User: The target is a carrier domain-containing protein from an unclassified Marinomonas.

Target sequence: MSNYAASIPENKLALRSCLLSLLQGVNDLDEQENLVYYGLGSLQIMNLSIYWRNAGLAVNFIDLVKTPTLAAWWQLIEEKH

Starting antibody Fv, with heavy (HC) and light (LC) chains each numbered sequentially: VH: EVQLVESGGGLVQPGGSLRLSCAASGFTITNSLMHWVRQAPGKGLEWVGLILPSDGGAIYDPKFQDRATISADNSKNTAYLQMNSLRAEDTAVYYCARQVEYGRLYWGQGTLVTVSS VL: DIQMTQSPSSLSASVGDRVTITCRASRDILKKLNWYQQKPGKAPKVLIYYASSLEEGVPSRFSGSGSGTDYTLTISSLQPEDFATYYCLQDLSTPLTFGQGTKVEIK

Predicted complex (target, then binder):
């Protein structure tokens, strides 16, 4: 599993950087594209949800998998932070 | 030793319901993706769905979504599958599985559900 | 949904033969492909994960290869204990989907 040393993303660019660090061979993300099709696995999504919840962000696994895009995840982070 | 033990199988009438249990030992299911997969006699494997017990979120194959419910009881370290409106085509061995790194599934021994009048 | 097409559906081979089983995905699955062995009356057991990584304890005669949409399981020298049905599984996205299986009979 990838290293989750980063805190809850403070802005959309920080979220983008976090996601790129989890993906192999990906240099840029379309913020509306399905992150799963960039190779983000269900276990990685699960671990992010657990890590962010443990850091105090009230985001659930199912919320992340419903619309797995950078844009949708940033909206959730803004709403729950 | 890590184990998954399914139970609750048996003979069920058409139109009835099943409620299967997956008791885990040797690890805690709370932060594990737990899957249900079934296999009709002589047929292939068919994914039913999964749950993350810590938040109770479940994801289903669409063909089961309106009659299946996957749940968990963290205090009993047990995941559950309930299916309603059973038909003969639901006759199968039902497996639970734990997902680990790289998407690998480690399976229980399965429990047979037979839907017959 | 990602469809997995597995071939052949069955085969018969002699001990010592090289056996090749293929899976084709309906889209690039980024090597998120596992192979399972299932013996009669038993639960499936993982052989290969991430297309080519060998599970601990699995004999080295089993190997996996492929990328994109095309993946292969090879048994380099078939043994009597390899009588089983083999399934590929994509774990890129839900719903998780299996190939229809390949039954290997030893004669």
């Amino acid at each position: 599993m990838s290293n989750y040393a980063a805190s809850i993303p403070e802005n959309k660019l920080a979220l983008r950087s976090c996601l790129l660090s989890l993906l192999q061979g990906v240099n840029d993300l379309d913020e509306q594209e399905n992150l799963v099709y960039y190779g983000l696995g269900s276990l990685q999504i699960m671990n992010l949800s657990i890590y962010w919840r443990n850091a105090g962000l009230a985001v659930n696994f199912i919320d992340l998998v419903k619309t797995p895009t950078l844009a949708a995840w940033w909206q959730l982070i803004e709403e729950k932070h | 030793e890590v184990q998954l033990v399914e139970s609750g199988g048996g003979l069920v009438q058409p139109g009835g319901s099943l409620r299967l249990s997956c008791a885990a030992s040797g690890f805690t299911i709370t932060n594990s993706l737990m899957h249900w997969v079934r296999q009709a006699p002589g047929k292939g494997l068919e994914w039913v769905g999964l749950i993350l017990p810590s938040d109770g979120g479940a994801i289903y194959d669409p063909k089961f979504q309106d009659r299946a419910t996957i749940s968990a009881d963290n205090s009993k370290n047990t995941a559950y599958l309930q299916m309603n409106s059973l038909r003969a085509e639901d006759t199968a061995v039902y497996y639970c599985a734990r997902q680990v790194e790289y998407g690998r599934l480690y399976w229980g021994q399965g429990t047979l559900v037979t839907v017959s009048s | 949904d990602i469809q997995m097409t597995q071939s052949p559906s069955s085969l018969s081979a002699s001990v010592g033969d090289r056996v090749t089983i293929t899976c084709r995905a309906s889209r690039d699955i980024l090597k998120k492909l596992n192979w399972y062995q299932q013996k009669p009356g038993k639960a499936p057991k993982v052989l290969i994960y991430y297309a080519s990584s060998l599970e601990e304890g699995v004999p080295s005669r089993f190997s996996g290869s492929g990328s994109g949409t095309d993946y292969t399981l090879t048994i380099s020298s078939l043994q009597p204990e390899d009588f089983a049905t083999y399934y590929c599984l994509q774990d890129l996205s839900t719903p998780l989907t299996f190939g229809q299986g390949t039954k290997v009979e030893i004669k």

Advisor: All structures and binding effects here are computed predictions, not experimental measurements.

User: What does HC Q99→E in CDR-H3 do?

Advisor: This mutant is a better predicted binder and becomes the parent. The glutamine hydrogen-bonds to target S42, whereas the glutamate only grazes S42 and L43, so the contacts don't explain the gain. Those target residues lie at the start of a helix, where a negative charge may be welcome.

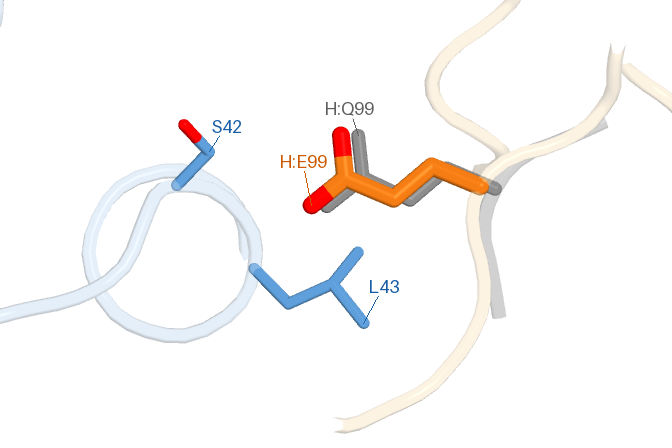
HC Q99→E beside target S42 and L43, with the old side chain gray, the new one orange and target residues blue. Here and below, any dashes link polar atoms that lie close in one sampled model; the text goes by what most predictions agree on, which may be fewer bonds.

User: What about HC L33→Y in CDR-H1 with HC A58→V in CDR-H2?

Advisor: The pair underperforms badly in silico and is dropped. In the parent, HC L33 nestles against target S42, L43, M46 and F61, while HC A58 just reaches target I62. The mutant cannot be placed reliably. Tyrosine may be too bulky for the leucine's spot, though the valine could share the blame.

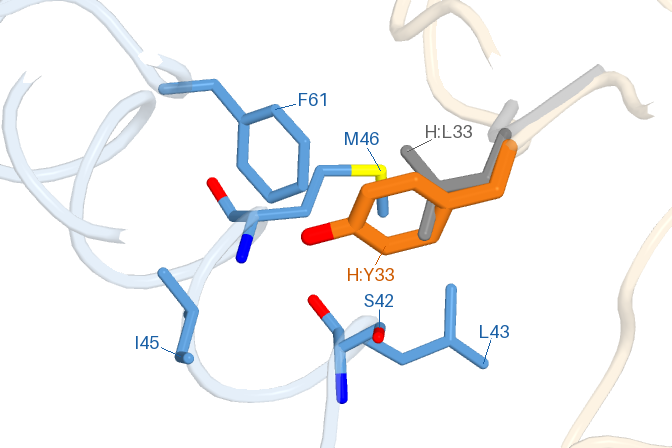
HC L33→Y, overlaid on the parent's pose, among target S42, L43, I45, M46 and F61.

User: And HC V100→A in CDR-H3 with LC L92→R in CDR-L3?

Advisor: This is expected to be a much weaker binder, so the parent stays. HC V100 only brushes target L43, but LC L92 rests on target V36 and Y37. Putting a charge against that hydrophobic patch is a plausible cost, although with two edits and no dependable pose the cause is uncertain.

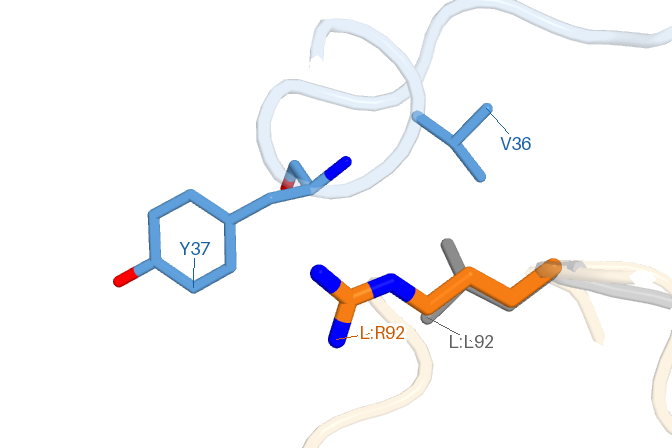
LC L92→R beside target V36 and Y37.

User: How does HC S32→K in CDR-H1 fare with HC D55→E in CDR-H2?

Advisor: It is a poorer predicted binder, and neither edit is kept. HC residue 32 skims target M46 either way. Like the aspartate, HC E55 forms a salt bridge with target R53, lies against N60 and hydrogen-bonds to the F61 backbone. It trades packing on R53 for F61 and adds a bond to the target's I62 backbone, while HC E99 gains one to target S42. These richer contacts leave the decline unexplained.

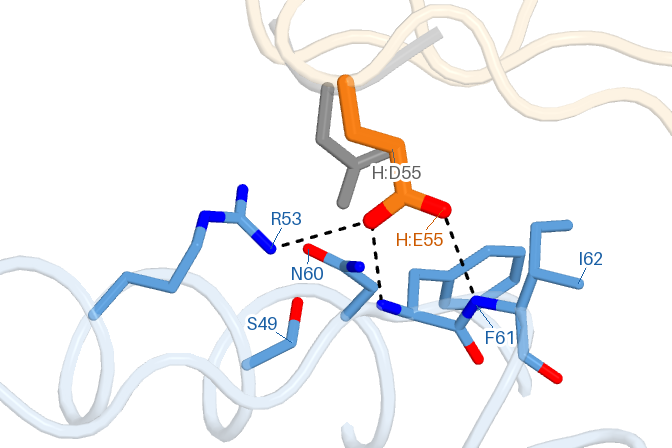
HC D55→E with target S49, R53, N60, F61 and I62.

User: What happens with HC L52→I in CDR-H2?

Advisor: The mutant falls far below the parent in silico and is discarded. The leucine sits against target M46 and F61, and with isoleucine no trustworthy pose emerges. Both are hydrophobic and equal in size, which suggests that shape matters: isoleucine branches closer to the backbone and may not fit the same space.

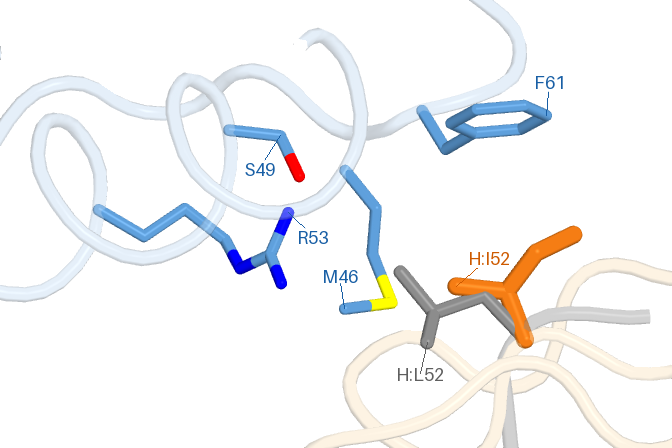
HC L52→I near target M46, S49, R53 and F61.

User: And HC D55→F with LC R27→G in CDR-L1?

Advisor: Predicted binding is far weaker, so the parent stands. The phenylalanine leans on target M46 and F61, giving up the aspartate's salt bridge and backbone hydrogen bond. Glycine has no side chain to replace the arginine's contact with target Y37. The antibody also shifts, taking HC N31 off target I50 and HC L33 off target M46 and F61. The new ring may compete for a patch that is already occupied, but neither edit is tested alone.

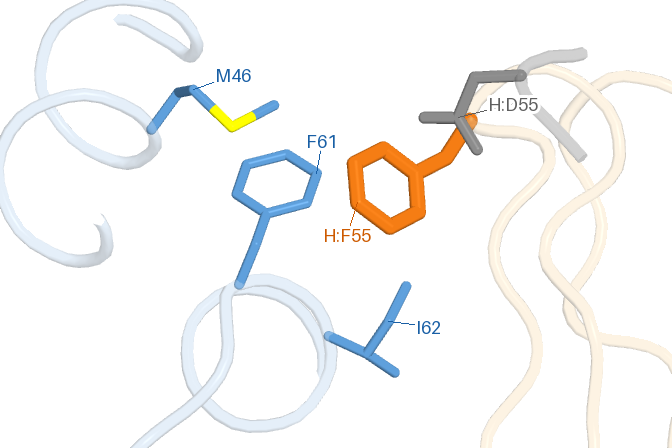
HC D55→F near target M46, F61 and I62, with the parent overlaid on the mutant's pose.

User: What does HC S54→K in CDR-H2 give?

Advisor: It gives a poorer predicted binder, which is set aside. The serine hydrogen-bonds to target R53, whereas the lysine lies against target I50, and HC D55 loses its salt bridge to R53. A positive charge so near the arginine may push it away from its partners.

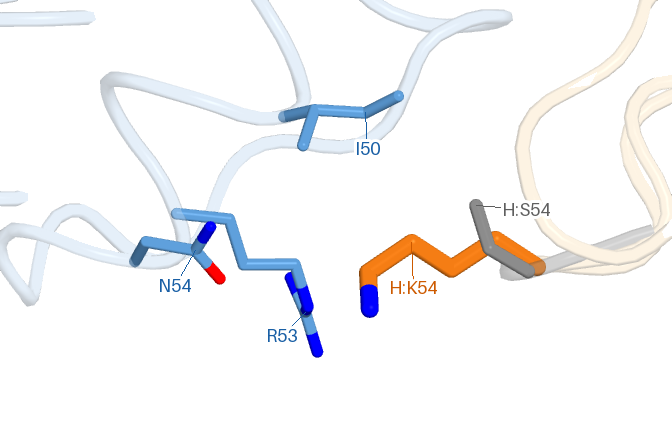
HC S54→K beside target I50, R53 and N54.

User: How about LC L30→M in CDR-L1?

Advisor: It underperforms in silico, so leucine stays. LC L30 packs against target Y37 and Y38, both of which methionine touches only lightly. The branched leucine probably fills the space beside these rings better than a slender, flexible chain does.

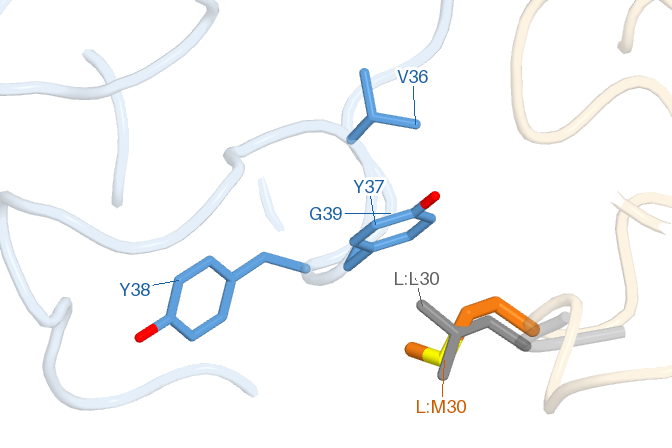
LC L30→M with target V36, Y37, Y38 and G39.

User: What about HC S32→N with LC L96→F in CDR-L3?

Advisor: This mutant is expected to be a stronger binder, and both edits pass into the parent. The asparagine grazes target M46 just as the serine does. LC L96 has no stable target contact, while the larger phenylalanine just reaches target S42, and HC E99 now hydrogen-bonds to that serine. The edits may help indirectly by settling neighboring side chains, but neither can be credited separately.

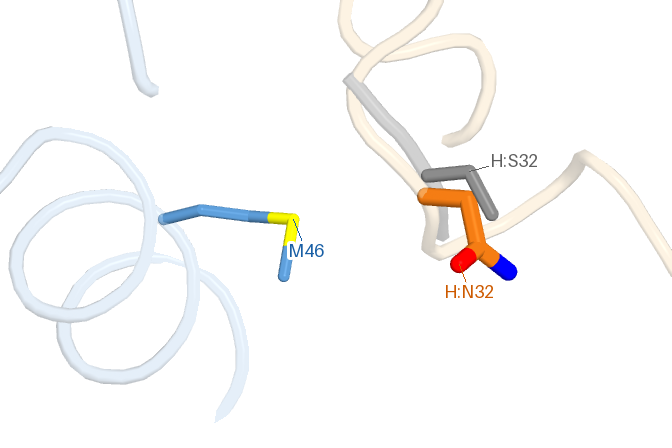
HC S32→N beside target M46.

User: And HC E99→S with LC L92→F?

Advisor: Together they make a far poorer predicted binder and are not kept. The short serine loses the glutamate's hydrogen bond to target S42 and its packing on L43. The phenylalanine keeps the leucine's partners, target V36 and Y37, and adds N34. The pose moves, bringing new contacts from HC D55, I59 and E101 to target I62, K66 and S42, respectively. However, HC N31 leaves target I50 and HC L33 leaves target S42 and L43, so lost central packing may outweigh the additions.

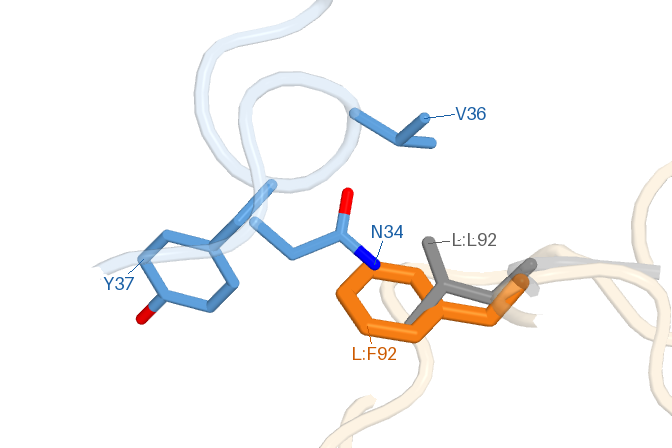
LC L92→F near target N34, V36 and Y37, with the parent overlaid on the mutant's pose.

User: What comes of HC L50→S in CDR-H2 with LC L92→D?

Advisor: Binding is expected to be much weaker, and the parent is unchanged. HC L50 normally meets target F61, and LC L92 covers target V36 and Y37. The mutant has no reliable pose, but small polar replacements would presumably strip hydrophobic contact from both patches at once.

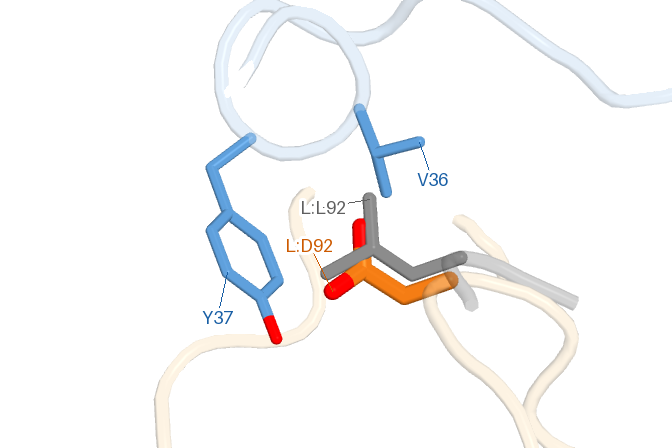
LC L92→D, overlaid on the parent's pose, beside target V36 and Y37.

User: How does HC D55→S do?

Advisor: It underperforms by a wide margin in silico, so aspartate remains. The parent's HC D55 pairs with target R53, touches N60 and accepts a hydrogen bond from the F61 backbone. The mutant's placement is too uncertain to read contacts from. Serine is shorter and uncharged, and probably cannot reproduce that arrangement.

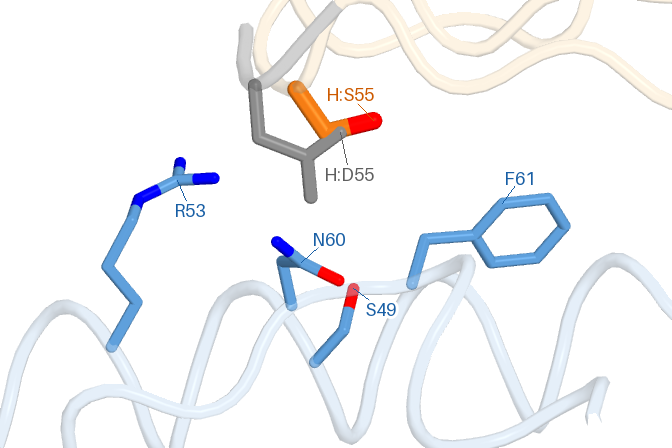
HC D55→S with target S49, R53, N60 and F61.

User: What about HC S54→Y with LC T94→L in CDR-L3?

Advisor: The mutant outperforms the parent in silico and replaces it. Where serine offers a hydrogen bond to target R53, tyrosine lies against I50 and R53 and hydrogen-bonds to N54. LC L94 lightly touches target V65, whereas threonine has no consistent contact. HC L52 also gains target I50, while HC D55 loses both its packing and its salt bridge with target R53, so that bridge appears dispensable here. An uncharged ring with a polar tip plausibly suits this helix better than lysine, though the LC edit may contribute too.

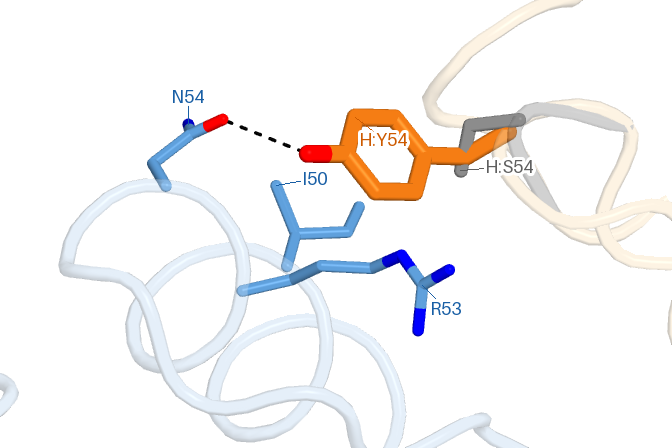
HC S54→Y beside target I50, R53 and N54.

User: And HC D55→Y with LC R27→L?

Advisor: This is a much poorer predicted binder, and both edits are dropped. The leucine rests on target Y37 as the arginine does. The tyrosine contacts target S49, R53, N60 and F61 and hydrogen-bonds to the S49 and V59 backbones, but the aspartate's bond to the F61 backbone is gone. HC E99 also comes off target L43. Those losses may matter more than the gains, though the contacts don't settle which edit is responsible.

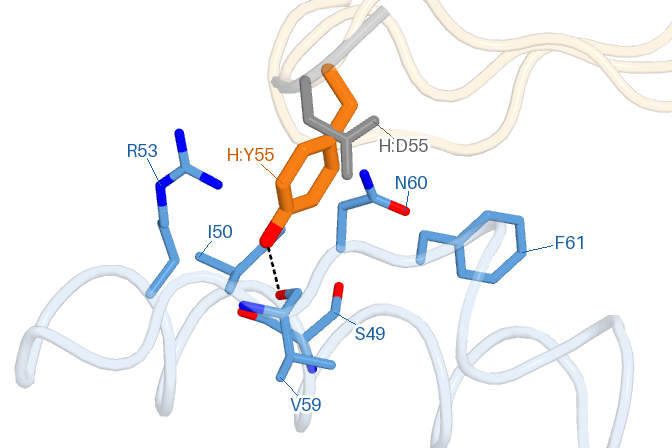
HC D55→Y among target S49, I50, R53, V59, N60 and F61.

User: What does HC I59→N in CDR-H2 do?

Advisor: It is expected to weaken binding, so isoleucine is retained. HC I59 spans target F61, I62 and V65, while asparagine keeps only I62. A polar amide is probably a poor match for that nonpolar surface.

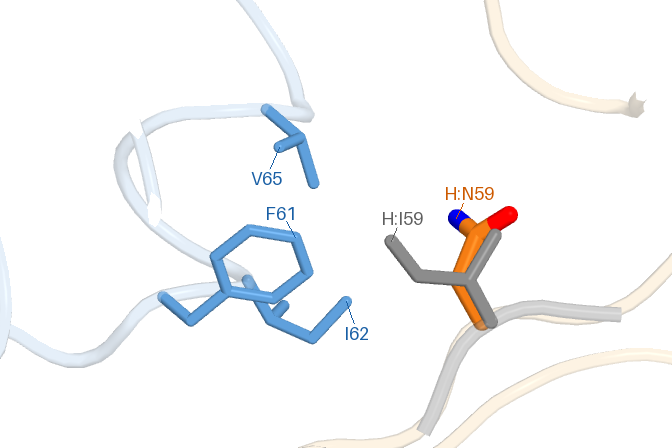
HC I59→N beside target F61, I62 and V65.

User: Which design is best overall?

Advisor: The best carries HC S32→N, S54→Y and Q99→E with LC T94→L and L96→F. It is a far better predicted binder than the starting antibody, and its interface is modeled with confidence.

Its sequence: VH: EVQLVESGGGLVQPGGSLRLSCAASGFTITNNLMHWVRQAPGKGLEWVGLILPYDGGAIYDPKFQDRATISADNSKNTAYLQMNSLRAEDTAVYYCAREVEYGRLYWGQGTLVTVSS VL: DIQMTQSPSSLSASVGDRVTITCRASRDILKKLNWYQQKPGKAPKVLIYYASSLEEGVPSRFSGSGSGTDYTLTISSLQPEDFATYYCLQDLSLPFTFGQGTKVEIK

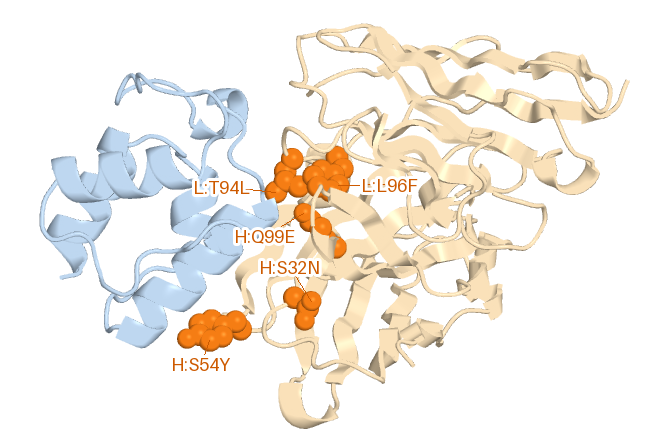
The whole final complex, with the target pale blue, the antibody pale orange and side chains that differ from the start as orange spheres.

User: What does this target want from a binder?

Advisor: The predictions favor well-fitted aliphatic side chains over the target's hydrophobic face of L43, M46, I50, F61, I62 and V65, supplied by HC L33, L52 and I59. A second patch, target V36, Y37 and Y38, takes leucines at LC 30 and 92, with LC R27 alongside and LC K32 hydrogen-bonding to the target's G39 backbone.

Around these, they favor glutamate at HC 99 by target S42 and aspartate at HC 55 against the target's F61 backbone. Every mutant replacing that aspartate fares worse, though only serine is tested alone. Tyrosine at HC 54, which joins HC N31 on target I50, is favored together with LC L94, as is HC N32 together with LC F96.

They disfavor isoleucine at HC 52, lysine at HC 54, asparagine at HC 59 and methionine at LC 30. Paired edits also caution against tyrosine at HC 33 and charged or aromatic residues at LC 92. Extra contacts alone do not ensure better predicted binding, especially when they come at the expense of the existing hydrophobic packing.